Student: The target is the AbiEii nucleotidyl transferase toxin from Actinomycetes: MERPGELSELQVTVAHLFFGLPEADGFLVAGGAALVASEMIMRPTEDIDLFTSAPTASVSQASRAFISALREVGFEVVVVQDAPTFCRLVVSRAAHETMVDLAVDSPPQQQPTVTVLGPTLAPLELAGRKLLALFGRAEARDFADVFVLADQFGKAALIEEAQRQDPGFDLVVLAQMVGTLGRFDDDEVPLHPQRAAAAIRFFKDWAEELHEA

The starting binder is a nanobody: DVQLVESGGGLVQAGGSLRVSCAASGRTKDISAMGWFRQAPGKEREFVAAIRWPNGYTYYADSVKGRFTISRDSAKNTVYLQMNSLKPEDTAVYYCAALVRHGEFRNIGEFHFNYWGQGTQVTVSS

The predicted pose of the binder on its target:
């Protein structure tokens, strides 16, 4: 598989090392790195998100094996958070680093795919999770990603997928979160500058549309 | 790491009200949700209520809907559970929980919480 230019050589190497471990069985790639690896978005990402639906011990077993394997081949590993169902690592070598999260999450609802990073959540499922991120936290990168994904899948498809993944998904609350775009400066949203005005208009129109529904 | 400290538990008569609270400290900027679970003697821990931290959206177990209200004070990193119309069946240790990092939840009614408090006893006498 060809490496998308927005993934670093470090990220691909670290993901391959992880998925070479027996303890990686049942883990899937999600989040921004998965979107990049699936060629759905074209921005750099700093994180690798790894999810399993297995019992809580799976994260502990995988993180321990992963840390050991990383250190054995010369990576520096800082354990930022270590809980039974969640582990956050910073993995570095030379002047390059990536964050890696290992977490328990709900089982995939669609057949996973394979990307250059390894087993990966299906494209529509990744896209719906990004709308849920906008709904739940509304960070600058969530706006950028949802703008691009809405162009690919359509607003209706993203909403339907988010509702399937979270029965508590609420369009009134979504409208409120969409309306918070203005708290970011244009350069905080990781979009090509030529797209910034279109994104602002898109979300303004979407918030109005959601309020009328 | 995140530390969670519950307070406000106690003894109350059936039909009464009680408010418990939970203060979060430590690396709290990545908290995406907080919630309450409870465990009665001899029973498994069960979900009670949760609140998404950034947008305030709330979730409740069917057994407590209309009687319990979860709320938050973002400035104090504190979550509250107002429990009204209490029944003897509500007697349990109430645990505060926090979910860190992932706003990309798939099934919000069943949060995968990372951090847990020590619990506070709520006893409802008949």
């Amino acid at each position: 598989m060809e490496r998308p230019g927005e993934l670093s050589e470090l990220q691909v190497t670290v993901a391959h090392l992880f998925f070479g471990l027996p303890e990686a069985d049942g883990f899937l790639v999600a989040g921004g790195a998965a979107l990049v690896a699936s060629e759905m978005i074209m921005r750099p990402t700093e994180d690798i998100d790894l999810f399993t639906s297995a019992p809580t011990a799976s994260v502990s077993q995988a993180s321990r094996a992963f840390i050991s394997a990383l250190r054995e081949v010369g990576f520096e590993v800082v354990v930022v958070q270590d809980a039974p169902t969640f582990c956050r690592l910073v993995v570095s070598r030379a002047a390059h680093e990536t964050m890696v999260d290992l977490a328990v999450d709900s089982p995939p609802q669609q057949q996973p795919t394979v990307t250059v990073l390894g087993p990966t959540l299906a494209p529509l499922e990744l896209a719906g999770r990004k709308l849920l991120a906008l709904f739940g936290r509304a960070e600058a990168r969530d706006f950028a990603d949802v703008f691009v994904l809405a162009d690919q899948f359509g607003k209706a498809a993203l909403i339907e997928e988010a509702q399937r993944q979270d029965p508590g998904f609420d369009l009134v609350v979504l409208a409120q979160m969409v309306g918070t775009l203005g708290r970011f400066d244009d350069d905080e949203v990781p979009l090509h500058p030529q797209r910034a005005a279109a994104a602002i208009r898109f979300f303004k129109d979407w918030a109005e549309e959601l309020h009328e529904a | 790491d995140v530390q969670l400290v519950e307070s406000g538990g106690g003894l109350v008569q059936a039909g009464g009200s009680l408010r418990v609270s939970c203060a979060a400290s430590g690396r709290t900027k990545d908290i995406s949700a907080m919630g309450w679970f409870r465990q009665a003697p001899g029973k498994e821990r069960e979900f009670v209520a949760a609140i998404r931290w950034p947008n305030g959206y709330t979730y409740y177990a069917d057994s407590v809907k209309g009687r319990f209200t979860i709320s938050r004070d973002s400035a104090k990193n504190t979550v509250y559970l107002q429990m009204n119309s209490l029944k003897p069946e509500d007697t349990a240790v109430y645990y505060c929980a926090a979910l860190v990092r992932h706003g990309e939840f798939r099934n919000i009614g069943e949060f995968h919480f990372n951090y847990w408090g020590q619990g506070t006893q709520v006893t409802v006498s008949s």

Where do they meet?

Tutor: The site spans the target's strands around Phe86 and Arg88, helical residues from Arg129 to Arg137, and the loop bearing Asp166 and Gly168. Numbering is sequential along each chain, with no antibody scheme. All complexes here are modeled, so binding outcomes are predictions rather than measurements.

Student: The first step puts leucine in place of the binder's Arg52 and Tyr57, in CDR2. Arg52 forms a salt bridge with the target's Asp166, and Tyr57 hydrogen-bonds to the target's Gly168 backbone. Tighter, looser or the same?

Tutor: Predicted to be far looser, with no reliable pose. Leucine can make neither polar contact, but either substitution could be responsible.

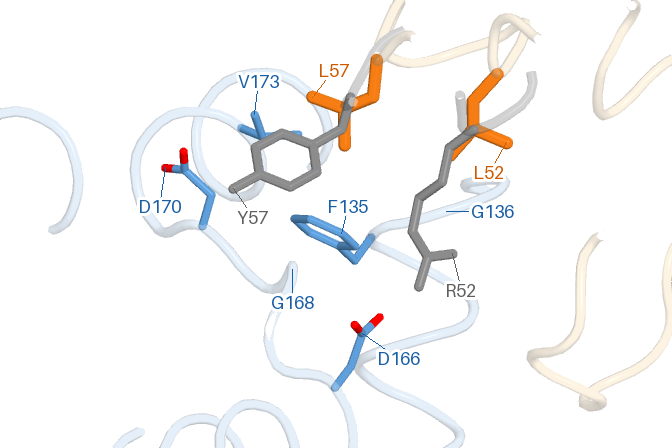
Leucines at 52 and 57 near the target's Asp166 and Gly168, with old side chains gray, new ones orange and target residues blue. These views use one predicted model apiece and draw its polar contacts as dashes; the text counts only contacts that most of the models share.

Student: Rate glycine in place of Glu104, tyrosine in place of Phe105 and aspartate in place of Asn114, all in CDR3. Respectively, these pair with the target's Arg129, graze Leu132 and rest on Phe86.

Tutor: Beneficial, most likely, and this becomes the current lead. Tyr105 settles against the target's Leu132 and Ala133, while Asp114 adds a hydrogen bond to Thr85. Glycine gives up the salt bridge but may let the loop sit closer. The credit can't be divided.

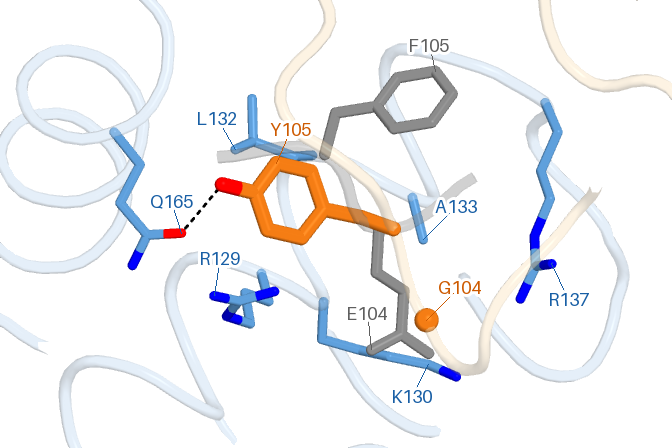
Gly104 and Tyr105 by the target's Arg129, Leu132 and Ala133, with the old binder laid onto the new pose.

Student: Does methionine in place of Arg52 and Tyr57, with tyrosine in place of Asn107, improve or worsen predicted binding? The first two contact the target's Asp166 and Gly168; Asn107 brushes Gln165.

Tutor: It worsens predicted binding greatly, leaving no dependable complex. Losing the arginine's charge is again a suspect.

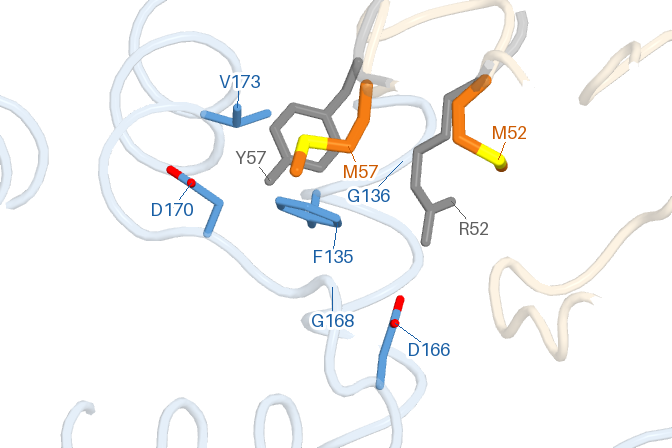
Methionines at 52 and 57 near the target's Phe135, Asp166 and Gly168.

Student: Take asparagine in place of Gly103, glutamine in place of Gly104 and tryptophan in place of Tyr105. Gly103's backbone bonds to the target's Asp49, Gly104 skims Arg129, and Tyr105 meets Leu132. Is weaker binding predicted than for the current lead?

Tutor: Yes, it is predicted to be far weaker, and no convincing pose emerges. Three larger residues may crowd this turn, and the glycines may allow backbone angles that others disfavor.

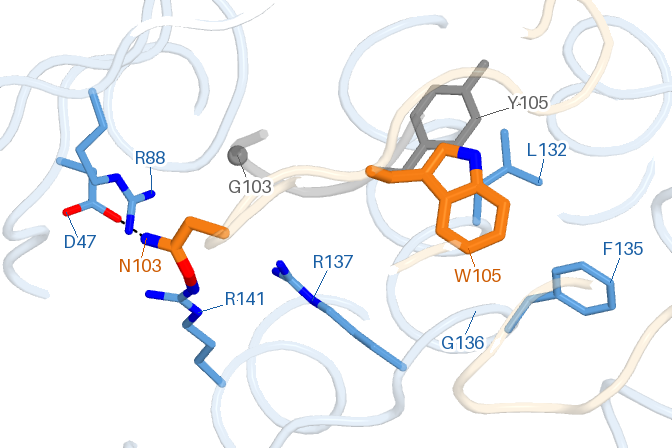
Asn103 and Trp105 near the target's Arg88, Leu132 and Arg137.

Student: What's the verdict on glutamate in place of Tyr57, phenylalanine in place of Val100 and leucine in place of Asp114? Tyr57 lies against the target's Phe135, Asp170 and Val173; the others share Phe86, with Asp114 also bonding to Thr85.

Tutor: Much looser in the model, with placement uncertain. Charge repulsion near Asp170, bulk at Phe86 or the lost Thr85 bond could each contribute.

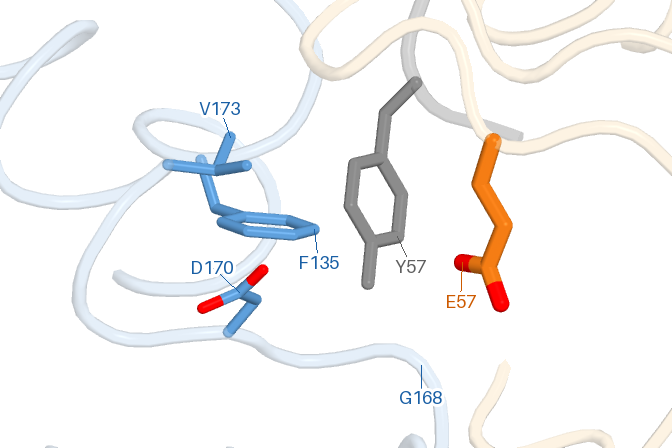
Glu57 near the target's Phe135, Asp170 and Val173.

Student: How would you rate valine alone in place of Tyr105, which rests on the target's Leu132 and Ala133?

Tutor: Harmful, most likely. Valine still reaches both, plus Arg137, but the binder's His112 loses the target's Asp105. A short, branched side chain probably fills this space less well than the ring.

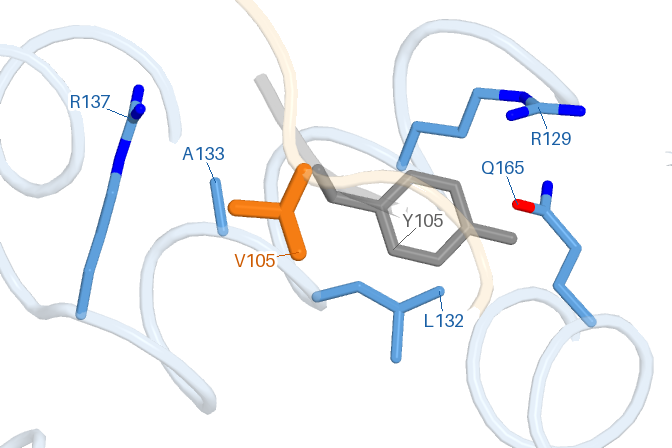
Valine in place of Tyr105, beside the target's Leu132, Ala133 and Arg137.

Student: Next come leucine in place of Arg52 and Asp114, phenylalanine in place of Tyr57, and serine in place of Tyr115. The originals touch the target's Asp166, Thr85, Gly168 and Ala83, respectively. Better or worse?

Tutor: Far worse, by prediction, with no trustworthy pose. A salt bridge and hydrogen bonds go together, so the cause is unresolved.

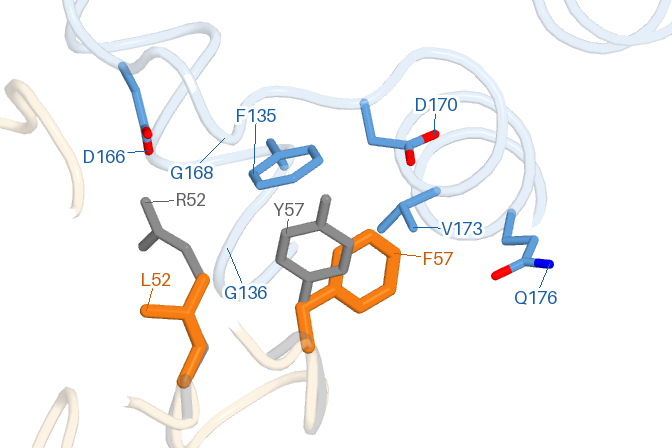
Leu52 and Phe57 near the target's Asp166 and Gly168, laid onto the earlier pose.

Student: Is weaker binding expected with arginine in place of Tyr59 and isoleucine in place of Phe113? Tyr59 hydrogen-bonds to the target's Asp166, and Phe113 only grazes Thr85.

Tutor: Yes, much weaker binding is expected, and the binder finds no clear position. Arginine might seem suited to Asp166, but Arg52 already pairs there. Phe113 may also support its own loop.

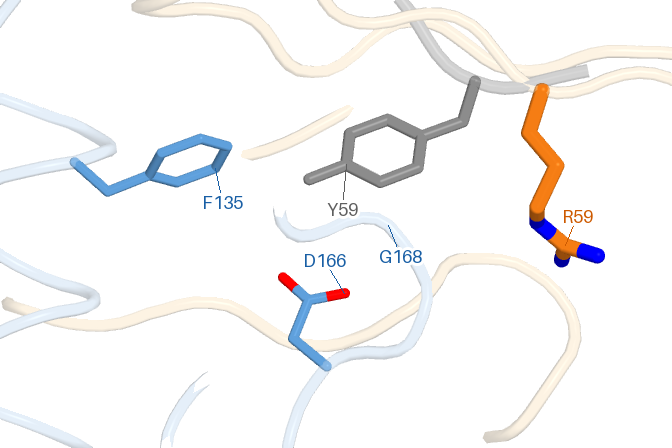
Arginine in place of Tyr59, near the target's Asp166 and Gly168.

Student: And isoleucine alone in place of Tyr59, which lies against the target's Asp166 and Gly168: tighter or looser?

Tutor: Looser, as modeled. Isoleucine makes no lasting target contact, suggesting that it lacks the reach or polarity for this loop.

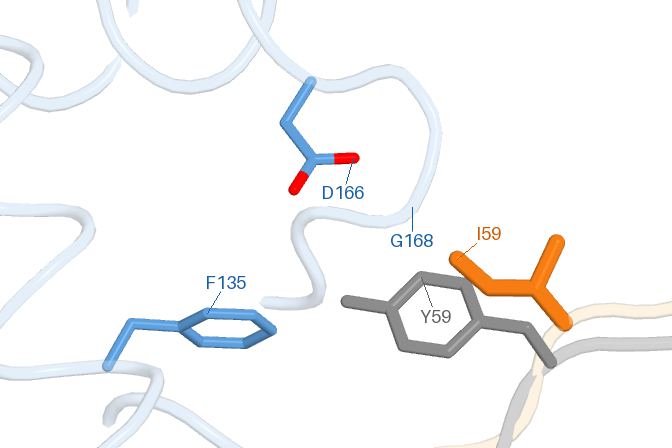
Isoleucine in place of Tyr59, with the target's Phe135, Asp166 and Gly168.

Student: Rate serine in place of Arg52, the partner of the target's Asp166, with leucine in place of Asn55, which hydrogen-bonds to the target's Phe135 backbone.

Tutor: Very harmful, most likely; no credible complex forms. Serine is short and uncharged, and leucine's side chain cannot hydrogen-bond, so CDR2 may lose two anchors.

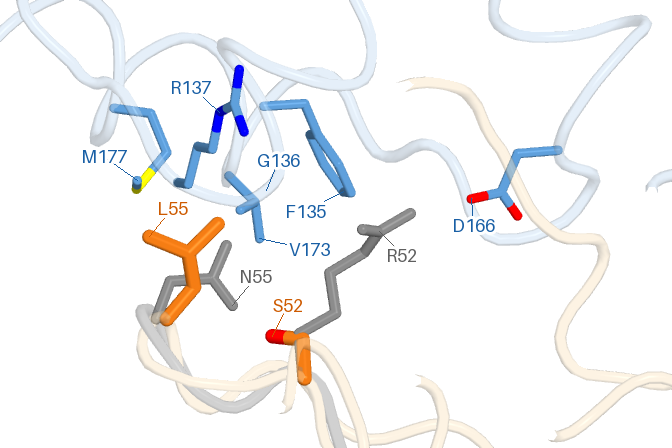
Ser52 and Leu55 near the target's Asp166 and Phe135, laid onto the earlier pose.

Student: Consider isoleucine in place of Pro54, histidine in place of Tyr59, glutamate in place of Val100 and threonine in place of His102. Pro54 touches the target's Arg137, Tyr59 bonds to Asp166, and the last two meet Phe86. Does modeled binding improve or worsen?

Tutor: It is predicted to improve, and all four enter the current lead. Ile54 stays on the target's Arg137, His59 shifts to Pro167, and Glu100 pairs with Arg88. Thr102 adds Phe51, Asp101 and a backbone bond to Arg137. CDR3 may be seated more snugly, though no substitution is isolated. Tyr59's hydrogen bond appears dispensable here.

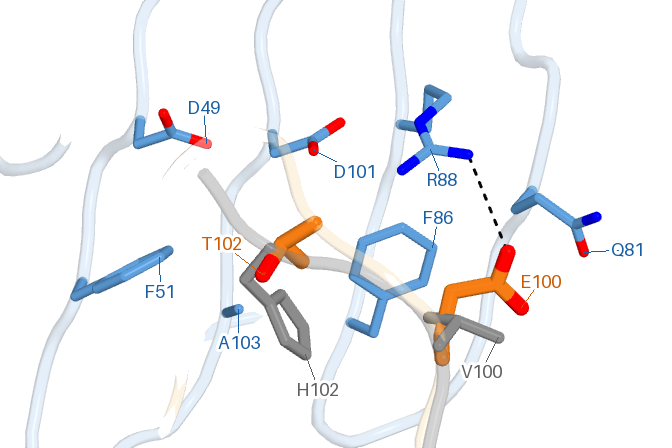
Glu100 and Thr102 among the target's Phe51, Phe86 and Arg88.

Student: Is weaker binding predicted with aspartate in place of Ser32, which has no persistent target contact, and isoleucine in place of Glu100, which meets the target's Phe86 and Arg88?

Tutor: No, better binding is predicted, and both carry forward. Ile100 keeps Phe86 without the salt bridge, while Asp32, in CDR1, makes no steady contact. A nonpolar side chain may suit that ring, but the contacts don't fully explain the gain.

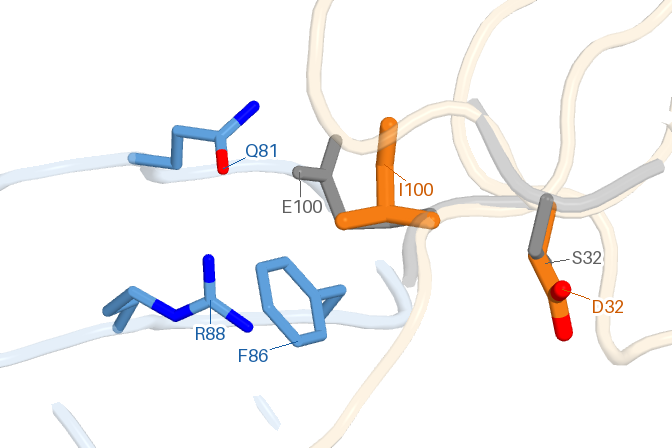
Ile100 and Asp32, with the target's Gln81, Phe86 and Arg88.

Student: Give a verdict on valine alone in place of Tyr57, which touches the target's Gly168 and bonds to its backbone.

Tutor: Tighter, in the prediction, making this the current lead. Valine loses that bond but nestles against the target's Phe135, Gly168 and Val173, so compact hydrophobic contact seems to suffice. Earlier losses involving position 57 may therefore reflect the accompanying substitutions.

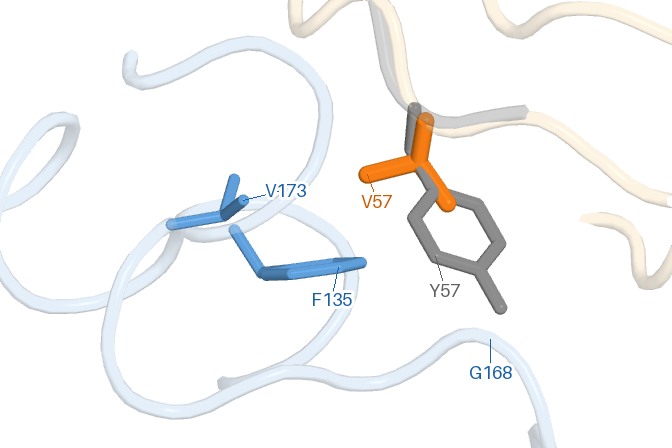
Valine in place of Tyr57, against the target's Phe135, Gly168 and Val173.

Student: Rate proline in place of Asn55, leucine in place of Phe113 and threonine in place of Asp114. Asn55 bonds to the target's Phe135 backbone; Phe113's backbone and Asp114 bond to Thr85.

Tutor: Severely harmful, most likely, with no settled pose. Proline lacks asparagine's amide and restricts the backbone, while the other two may disturb the Thr85 contact.

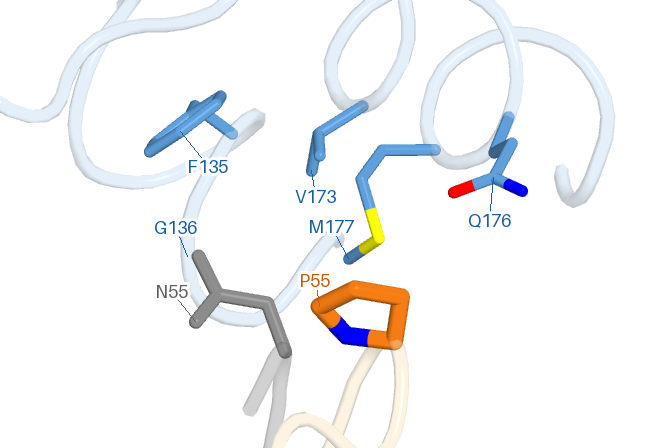
Proline in place of Asn55, near the target's Phe135, Val173 and Met177.

Student: Does tyrosine in place of Arg106 help or hurt? The arginine lies along the target's Ala103 and Asp105 and bonds to Val104's backbone.

Tutor: Neither; it looks neutral in the model, so the current lead stays. The pose shifts, putting tyrosine against the target's Leu132, Ala133, Gly136 and Arg137. New hydrogen bonds to Gln81 and Thr85 may offset the lost salt bridges from the binder's Asp30 and Arg52.

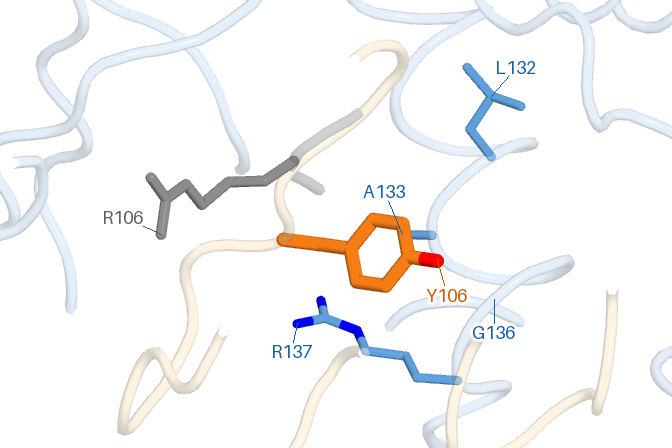
Tyr106 by the target's Leu132 and Arg137, with the old binder laid onto the new pose.

Student: Take glutamate in place of Arg52, leucine in place of Asn55, alanine in place of Thr102 and tyrosine in place of Phe111. Respectively, these meet the target's Asp166, Phe135, Phe86 and, faintly, Val104. Is weaker binding expected?

Tutor: Yes, it is expected to be far weaker, without a reliable arrangement. Glutamate would face Asp166 with like charge, one plausible cause among several.

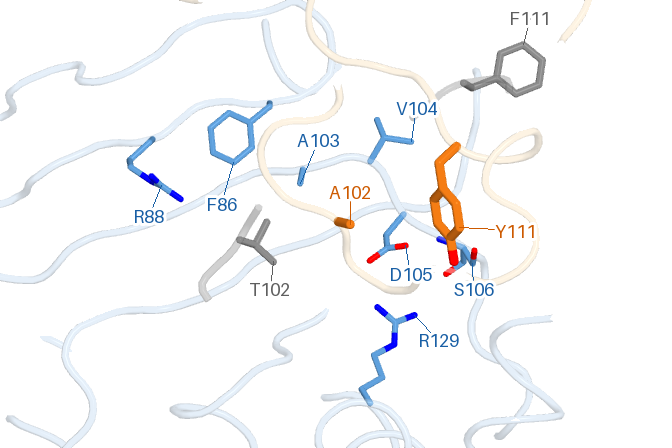
Ala102 and Tyr111 near the target's Phe86 and Val104, laid onto the earlier pose.

Student: Which design comes out best?

Tutor: The one completed by valine in place of Tyr57, predicted to bind far better than the start, with a confidently modeled interface: DVQLVESGGGLVQAGGSLRVSCAASGRTKDIDAMGWFRQAPGKEREFVAAIRWINGVTHYADSVKGRFTISRDSAKNTVYLQMNSLKPEDTAVYYCAALIRTGGYRNIGEFHFDYWGQGTQVTVSS

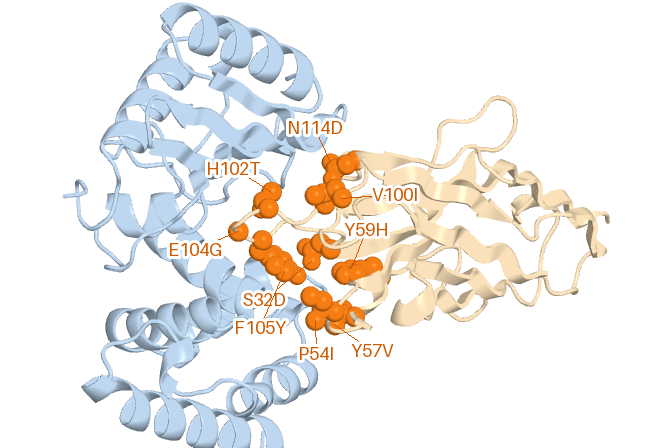
The final complex, target pale blue and binder pale orange, with side chains that differ from the start as orange spheres.

Student: So what does this target want?

Tutor: In CDR2, the predictions favor Arg52 opposite the target's Asp166, Asn55 bonding to the Phe135 backbone, and a compact hydrophobic residue at 57. In CDR3, they favor Ile100 and Thr102 against the target's Phe86, glycines at 103 and 104 with backbones reaching Asp49, tyrosine at 105 against Leu132, and Asp114 bonding to Thr85.

They disfavor valine at 105, isoleucine at 59 and enlarging the turn from 103 to 105. Replacing Arg52, Asn55 or Asp114 also looks risky, although those losses always come with other substitutions.